User: The target is a galectin from Meloidogyne, possibly a single domain of it, and the starting design is a 93-residue minibinder.

Target: MKNCFKPFVDFRKLGFGRGFAPTKRIIIFGTPLAKPESFSINIGALGKLLVNADVLFHFSPRFDEKQVILNSWITGRGWEREERSGDFPFKVGEPFVLEFIATEDSIDVNVNNKFFVNFARYDLKYVSQMVIEGGIQVSSVILCKWKGM

Starting design: MSEDQEVEIKYFNIDLEEISPSEVSELFENKILILIIRKDENGKIQILVLPFNVEDGIEEEVVEGATKLEQSGKMNEENILKMAKEIREKAKQ

Predicted complex (target, then binder):
């Protein structure tokens, strides 16, 4: 049935725990591929994302448009308003380091150790998974959970 | 090669001894999980899950070290564990 590799990170199976709230961080080491000309990272609730489970955080670099799309997809409603960045820090074939840092009610995104964007729409206390798809080769993912400041 | 790929998830402690998923939850309080994604000789996708105990506040150094390994093309379980052990030894002074 499935013909391609899709990195799937089940927070509970990995001992990372439910939710994406302080002090959690996710770091993705990847390299964009020439085709498809976009990739996406979806963080969402338990279930089948984009079908019966909300995607609270959608992050999708679009190489043909040279923009990163941020959005949410809500069951029964679909995609909401797109937020677009003016910067495009990704290059096909060039390895990158992408970091998602949980705040109380938003996500800070760093690319190559430089702040890129903040996405403040929903708290993420009840998300259970992250799915990476499209034109990206993922070599490693670091899941961090740290108490304190 | 077939495009149908299975994914195998393996969990290891810091000494590269394979552990069960139930043991992972006991080890991961205040932790870093590193997932290394690779193909074996048969083209099967493996995800190696490597937990680190960060009781001494070495999280940022481990993340920085892993980043350097990836950027130099040296990211693997042996090098990450070596890097993590060196960081812990420095933290002990």
């Amino acid at each position: 049935m499935k013909n391609c590799f899709k990195p799937f990170v089940d927070f509970r199976k990995l001992g990372f725990g439910r939710g994406f709230a302080p002090t959690k961080r996710i770091i993705i080491f990847g390299t964009p591929l020439a085709k498809p000309e976009s990739f996406s990272i979806n963080i969402g609730a338990l279930g089948k994302l984009l079908v019966n489970a909300d995607v609270l955080f959608h992050f999708s670099p679009r190489f043909d448009e040279k923009q990163v799309i941020l959005n949410s997809w809500i069951t029964g409603r679909g995609w909401e308003r797109e937020e677009r960045s003016g910067d495009f820090p990704f290059k096909v074939g060039e390895p990158f380091v992408l970091e998602f840092i949980a705040t109380e009610d938003s996500i800070d995104v760093n690319v190559n150790n430089k702040f890129f964007v903040n996405f403040a729409r929903y708290d993420l206390k009840y998300v259970s998974q992250m799915v990476i798809e499209g034109g990206i080769q993922v070599s490693s993912v670091i899941l961090c959970k740290w108490k304190g400041m | 090669m077939s495009e149908d790929q299975e994914v195998e998830i393996k969990y290891f402690n810091i000494d590269l001894e394979e552990i069960s998923p139930s043991e992972v939850s006991e080890l991961f309080e205040n932790k870093i999980l590193i997932l290394i994604i690779r193909k074996d000789e048969n083209g099967k996708i493996q995800i190696l899950v490597l937990p680190f105990n960060v009781e001494d506040g070495i999280e940022e150094e481990v993340v920085e070290g892993a980043t350097k390994l990836e950027q130099s093309g040296k990211m693997n379980e042996e090098n990450i564990l070596k890097m993590a052990k060196e960081i812990r030894e420095k933290a002990k002074q």

How does the binder sit?

Expert: Every structure and binding outcome here is a computational prediction, not a measured result. The binder's second strand runs along the target's last strand, with binder K31, L33, L35 and I37 making backbone hydrogen bonds to target K145, L143, V141 and S139, respectively. On one side, binder L33 rests against target L14, F16 and L143. On the other, the binder's second helix covers target I27, F29 and V97, while its E59 and E60 form salt bridges with target R25.

User: Were the binder to carry E70R, how would it fare against the starting design?

Expert: Likely far worse. E70, on the second helix, lies against target F29 and hydrogen-bonds to S139. With arginine, the model finds no reliable placement for the binder. The longer, positive side chain probably cannot reproduce that bond in the available space. The starting design remains the current lead.

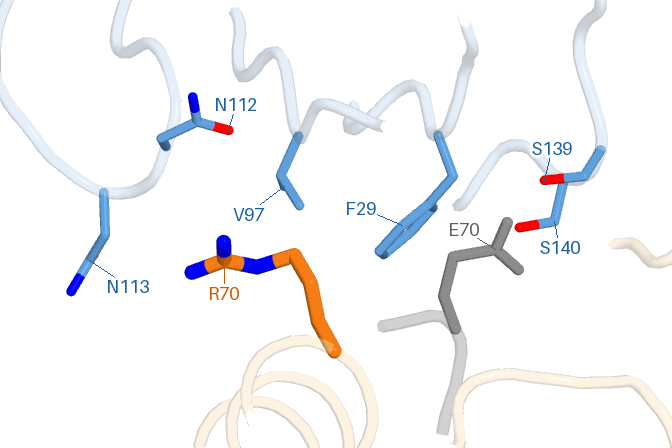
E70R laid onto the earlier pose near target F29, V97, S139 and S140, with the old side chain gray, the new one orange and target residues blue. Only one of the repeated predictions is pictured each time, with dashes for its possible hydrogen bonds; only those that persist from model to model count as bonds in the text.

User: Are Y11E, I32L and I36T together favourable for binding?

Expert: No, they are predicted to be unfavourable. Y11, on the first strand, and I32 and I36, on the second, only graze the target. Afterwards L32 brushes target K145, while E11 and T36 make no lasting contact. The binder shifts, gaining contacts through its P21 and F28 but separating its I37 from target F5. No single replacement can be blamed, and none is kept.

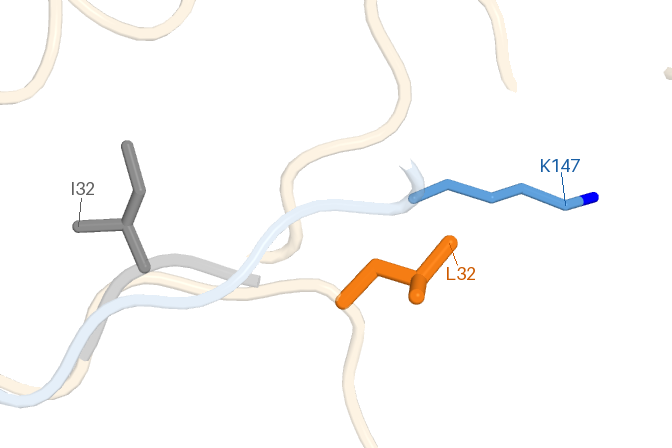
I32L near target K147, with the old binder laid onto the new pose.

User: What is the effect of L33W on binding?

Expert: Positive, the model predicts. L33 sits against target L14, F16 and L143 and pairs with the L143 backbone. W33 instead lies along target K145 and pairs with its backbone, so the strand pairing slides by two residues. Binder I37 leaves target F5 and meets V141. The broad ring may suit the long hydrocarbon stretch of the lysine, favouring this alignment. This design becomes the current lead.

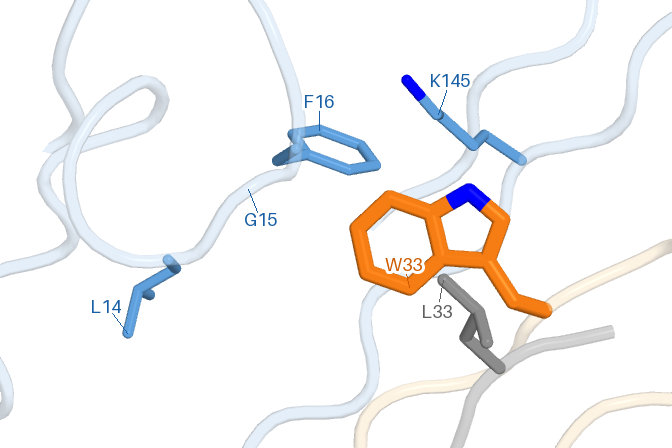
L33W among target L14, G15, F16 and K145, with the old binder laid onto the new pose.

User: True or false: W33P strengthens binding.

Expert: False; predicted binding gets far weaker, and no dependable pose emerges. Proline lacks both the ring that covers target K145 and the amide hydrogen used in strand pairing, so it probably disrupts the binding edge. W33 stays.

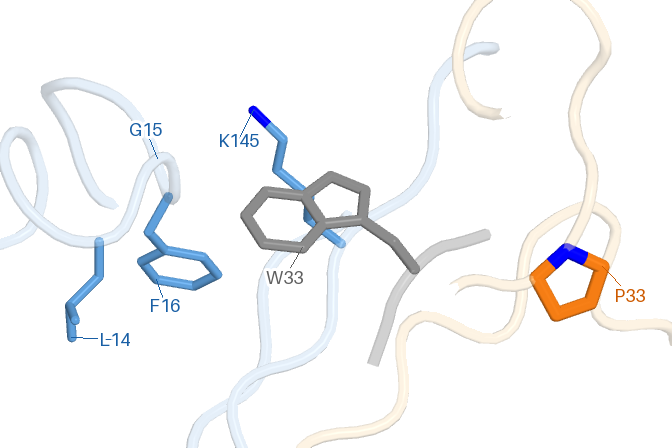
W33P laid onto the earlier pose beside target L14, G15, F16 and K145.

User: Weaker or stronger: the binder with A84V?

Expert: Stronger, by prediction. Position 84 is in the binder's third helix, and neither residue makes a persistent target contact, so the contacts do not explain the gain. Valine might fill the binder's own interior better. The current lead now carries L33W and A84V.

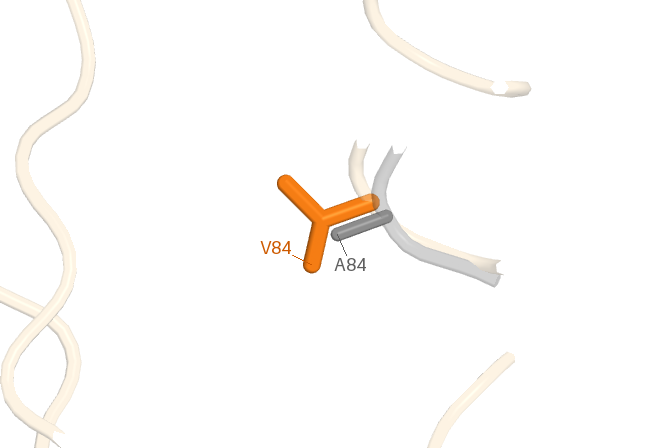
A84V, with no target residue close enough to be drawn.

User: How would the binder fare with M1F, W33R and L35K?

Expert: Likely far worse than the current lead. At the binder's N-terminus, F1 adds target F5 and P7 to the F8 contact that M1 makes. But R33 only skims the target, losing tryptophan's backbone bond to K145 and its packing on K145 and K147. On the same strand, K35 retains leucine's contacts with target L14 and L143 and adds a hydrogen bond to the G15 backbone. Positive charges may be unwelcome beside target lysines and a hydrophobic patch, though the effects cannot be separated. All three are dropped.

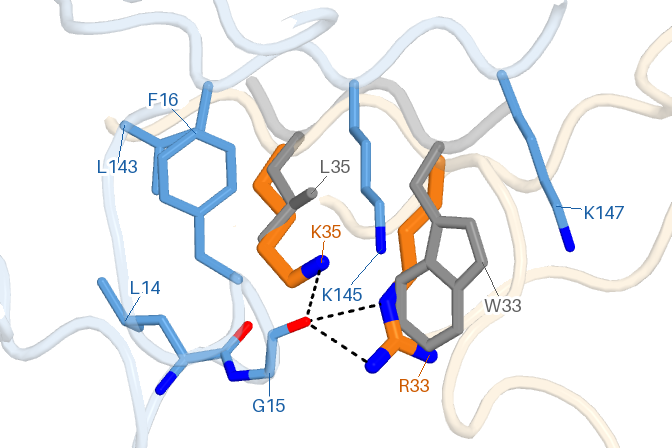
L35K and W33R near target L14, G15, F16, L143, K145 and K147.

User: Is W33N alone a favourable change?

Expert: No, it is computed to be strongly unfavourable. N33 keeps the backbone bond to target K145 but loses the ring's packing against K145 and K147. The binder moves, and its I37 leaves target V141 and L143. That backbone bond seems insufficient without a large hydrophobic side chain, so the current lead stands.

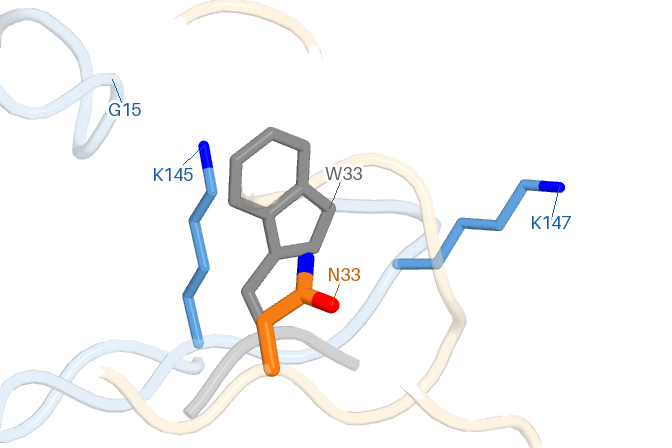
W33N beside target G15, K145 and K147.

User: What do F28L, L35N and A66S do to binding?

Expert: Negative, and heavily so in the prediction. Position 28, in the first helix, only brushes target K147 either way. N35 keeps its L143 contacts but trades packing on target L14 for a hydrogen bond to its backbone. In the second helix, S66 reaches target F29 as binder T67 loses it. Putting polar groups against hydrophobic surfaces is a plausible cost, but none is tested alone. The set is discarded.

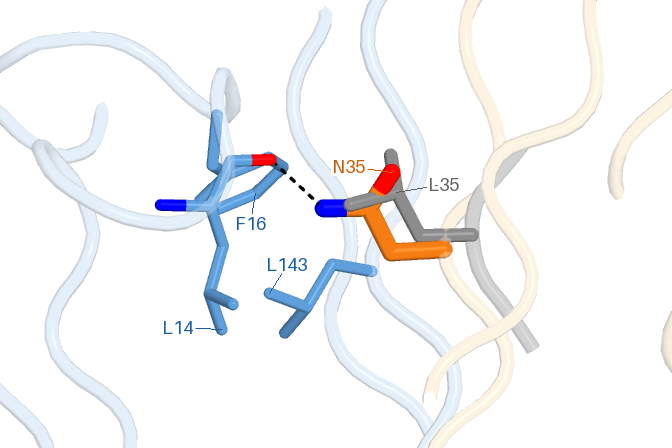
L35N among target L14, F16 and L143.

User: True or false: R38E strengthens binding.

Expert: False; modelled binding gets weaker. R38, on the second strand, rests against target S140, whereas E38 has no stable contact. The pairing also slips back: binder K31 bonds to target K145 instead of K147, and W33 moves onto L14 and G15. Arginine's reach may help hold the alignment, and it is retained.

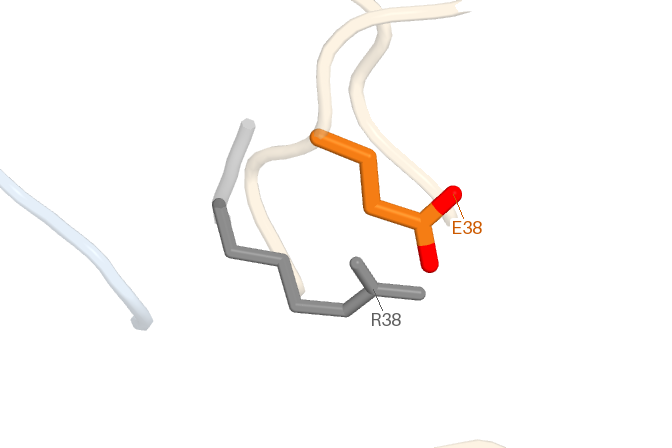
R38E, with the old binder laid onto the new pose and no target residue close enough to be drawn.

User: Weaker or stronger with I47L?

Expert: Weaker, according to the model. Both residues, on the third strand, just graze target L14. Elsewhere, binder W33 loses target K147, and I37 exchanges L143 for P7. Isoleucine's branching may support the sheet better, but the local contacts offer little explanation. I47 stays.

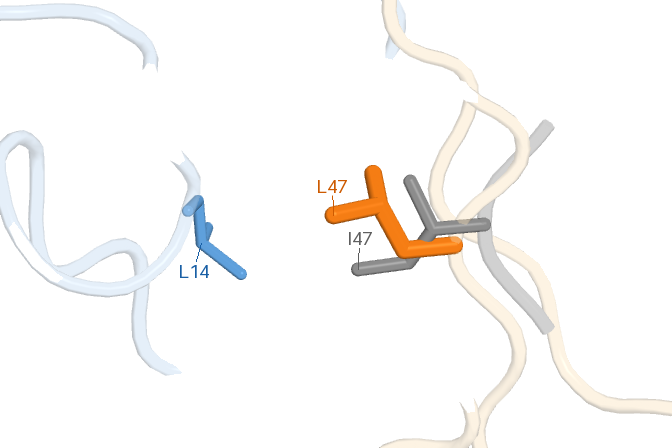
I47L next to target L14.

User: Were the binder to carry W33L, how would it compare with the current lead?

Expert: Likely worse. Leucine returns to target L14, F16 and L143, giving up K145 and K147. The original pairing comes back too, with binder K31 opposite target K145 and L35 opposite V141. This supports the inference that tryptophan favours the shifted alignment, and W33 is kept.

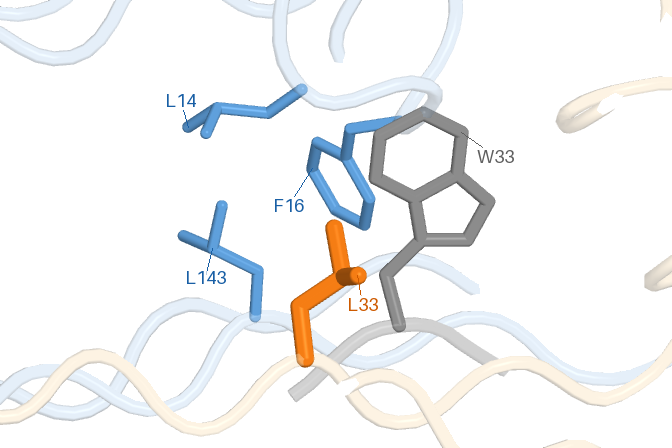
W33L among target L14, F16 and L143, with the old binder laid onto the new pose.

User: Would you call N42D, G43K and V63A favourable?

Expert: No, the prediction is very unfavourable. Positions 42 and 43, where a loop enters the third strand, make no regular target contact before or after. V63, in the second helix, presses on target I27, while alanine scarcely reaches I27 and F29. Binder K31 and W33 also lose target K147. The smaller side chain may leave a gap, or losing glycine may strain the turn. The current lead is unchanged.

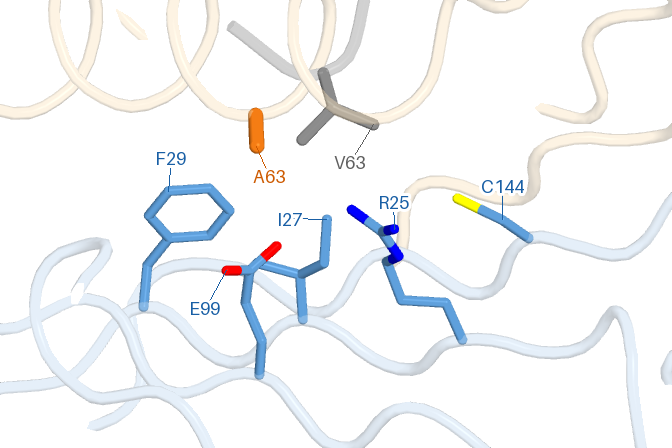
V63A near target R25, I27, F29 and C144.

User: What is the verdict on I34V, R38K and N53Q?

Expert: Negative, as modelled. On the second strand, V34 loses isoleucine's packing against target C144, while K38 still meets S140 as arginine does. Position 53, on the third strand, has no settled contact in either form. Binder contacts with target K147 and the one between V54 and target W146 also disappear. Shortening position 34 may loosen the fit, though its share is uncertain. None carries forward.

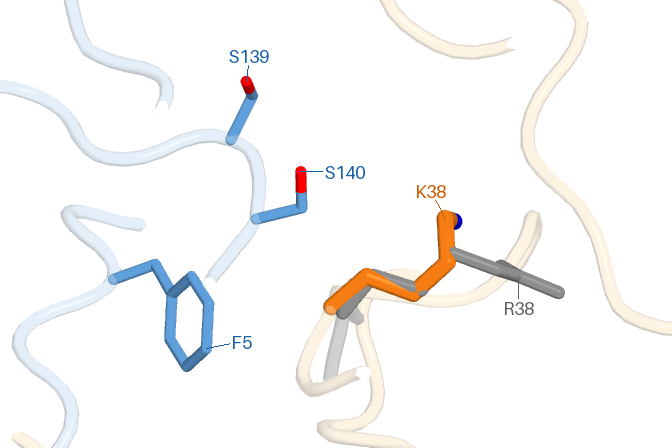
R38K near target F5, S139 and S140.

User: True or false: E26D, I45L and T67I strengthen binding.

Expert: True, predicted binding improves. Position 26, in the first helix, makes no lasting target contact, and position 45, on the third strand, meets target F5 either way. In the second helix, I67 covers target F29 and V97, where T67 in the current lead reaches only F29. Binder F28 gains target F16 and G148, and I32 gains K145, although W33 stops packing on K145 and K147. Isoleucine plausibly suits the hydrophobic patch, but credit belongs to the set. This design becomes the current lead.

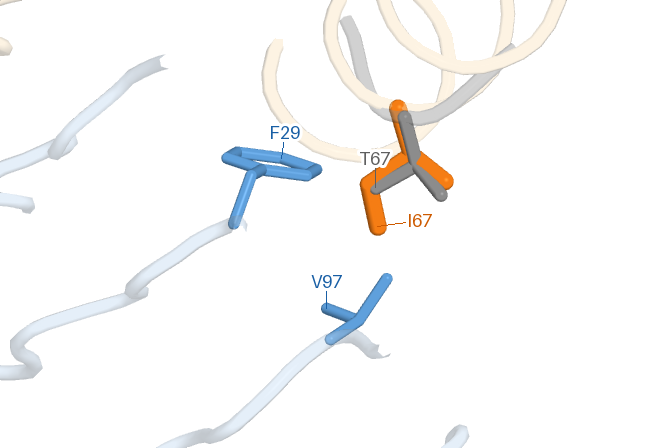
T67I beside target F29 and V97.

User: Weaker or stronger with L48K?

Expert: Far weaker, the model predicts. Neither residue at this third-strand position holds a target contact, yet the binder shifts. Its F28 leaves target G148, I32 leaves K145, and W33 loses a backbone bond to W146. Lysine may disturb the binder's own core and so affect the interface indirectly. L48 stays.

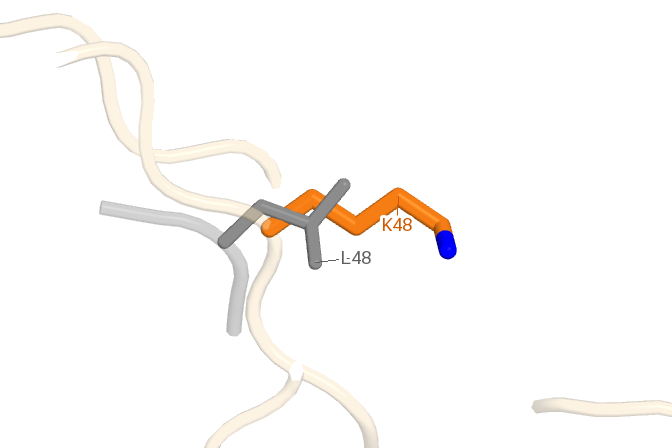
L48K, with no target residue close enough to be drawn.

User: Which design is best overall, and what does this target want?

Expert: The best carries E26D, L33W, I45L, T67I and A84V. It is predicted to bind far better than the start, with a confidently modelled interface.

Final design: MSEDQEVEIKYFNIDLEEISPSEVSDLFENKIWILIIRKDENGKLQILVLPFNVEDGIEEEVVEGAIKLEQSGKMNEENILKMVKEIREKAKQ

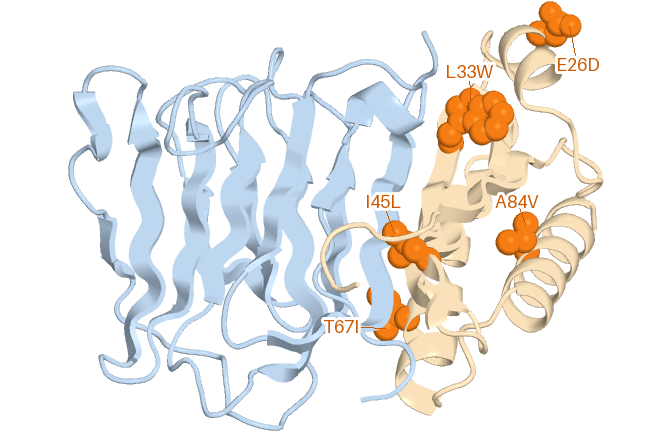
The final complex, with the target pale blue, the binder pale orange and side chains that differ from the start as orange spheres.

The predictions favour a hydrophobic edge strand, with binder W33, L35 and I37 pairing with target K145, L143 and V141. Tryptophan is the best residue tried at 33, finally resting on target F16 and W146. Binder L35 covers target L14, F16 and L143, while I34 meets C144 and long R38 reaches S140.

On the second helix, they favour hydrophobic V63 and I67 over target I27, F29 and V97, flanked by glutamates: E59 and E60 for target K145 and R25, and E70 for S139 and S140.

They disfavour proline or polar residues at 33, charge reversal at 38 or 70, leucine at 47 and lysine at 48. Polar residues at 35 and smaller ones at 34 or 63 also look risky, though those appear only in combinations.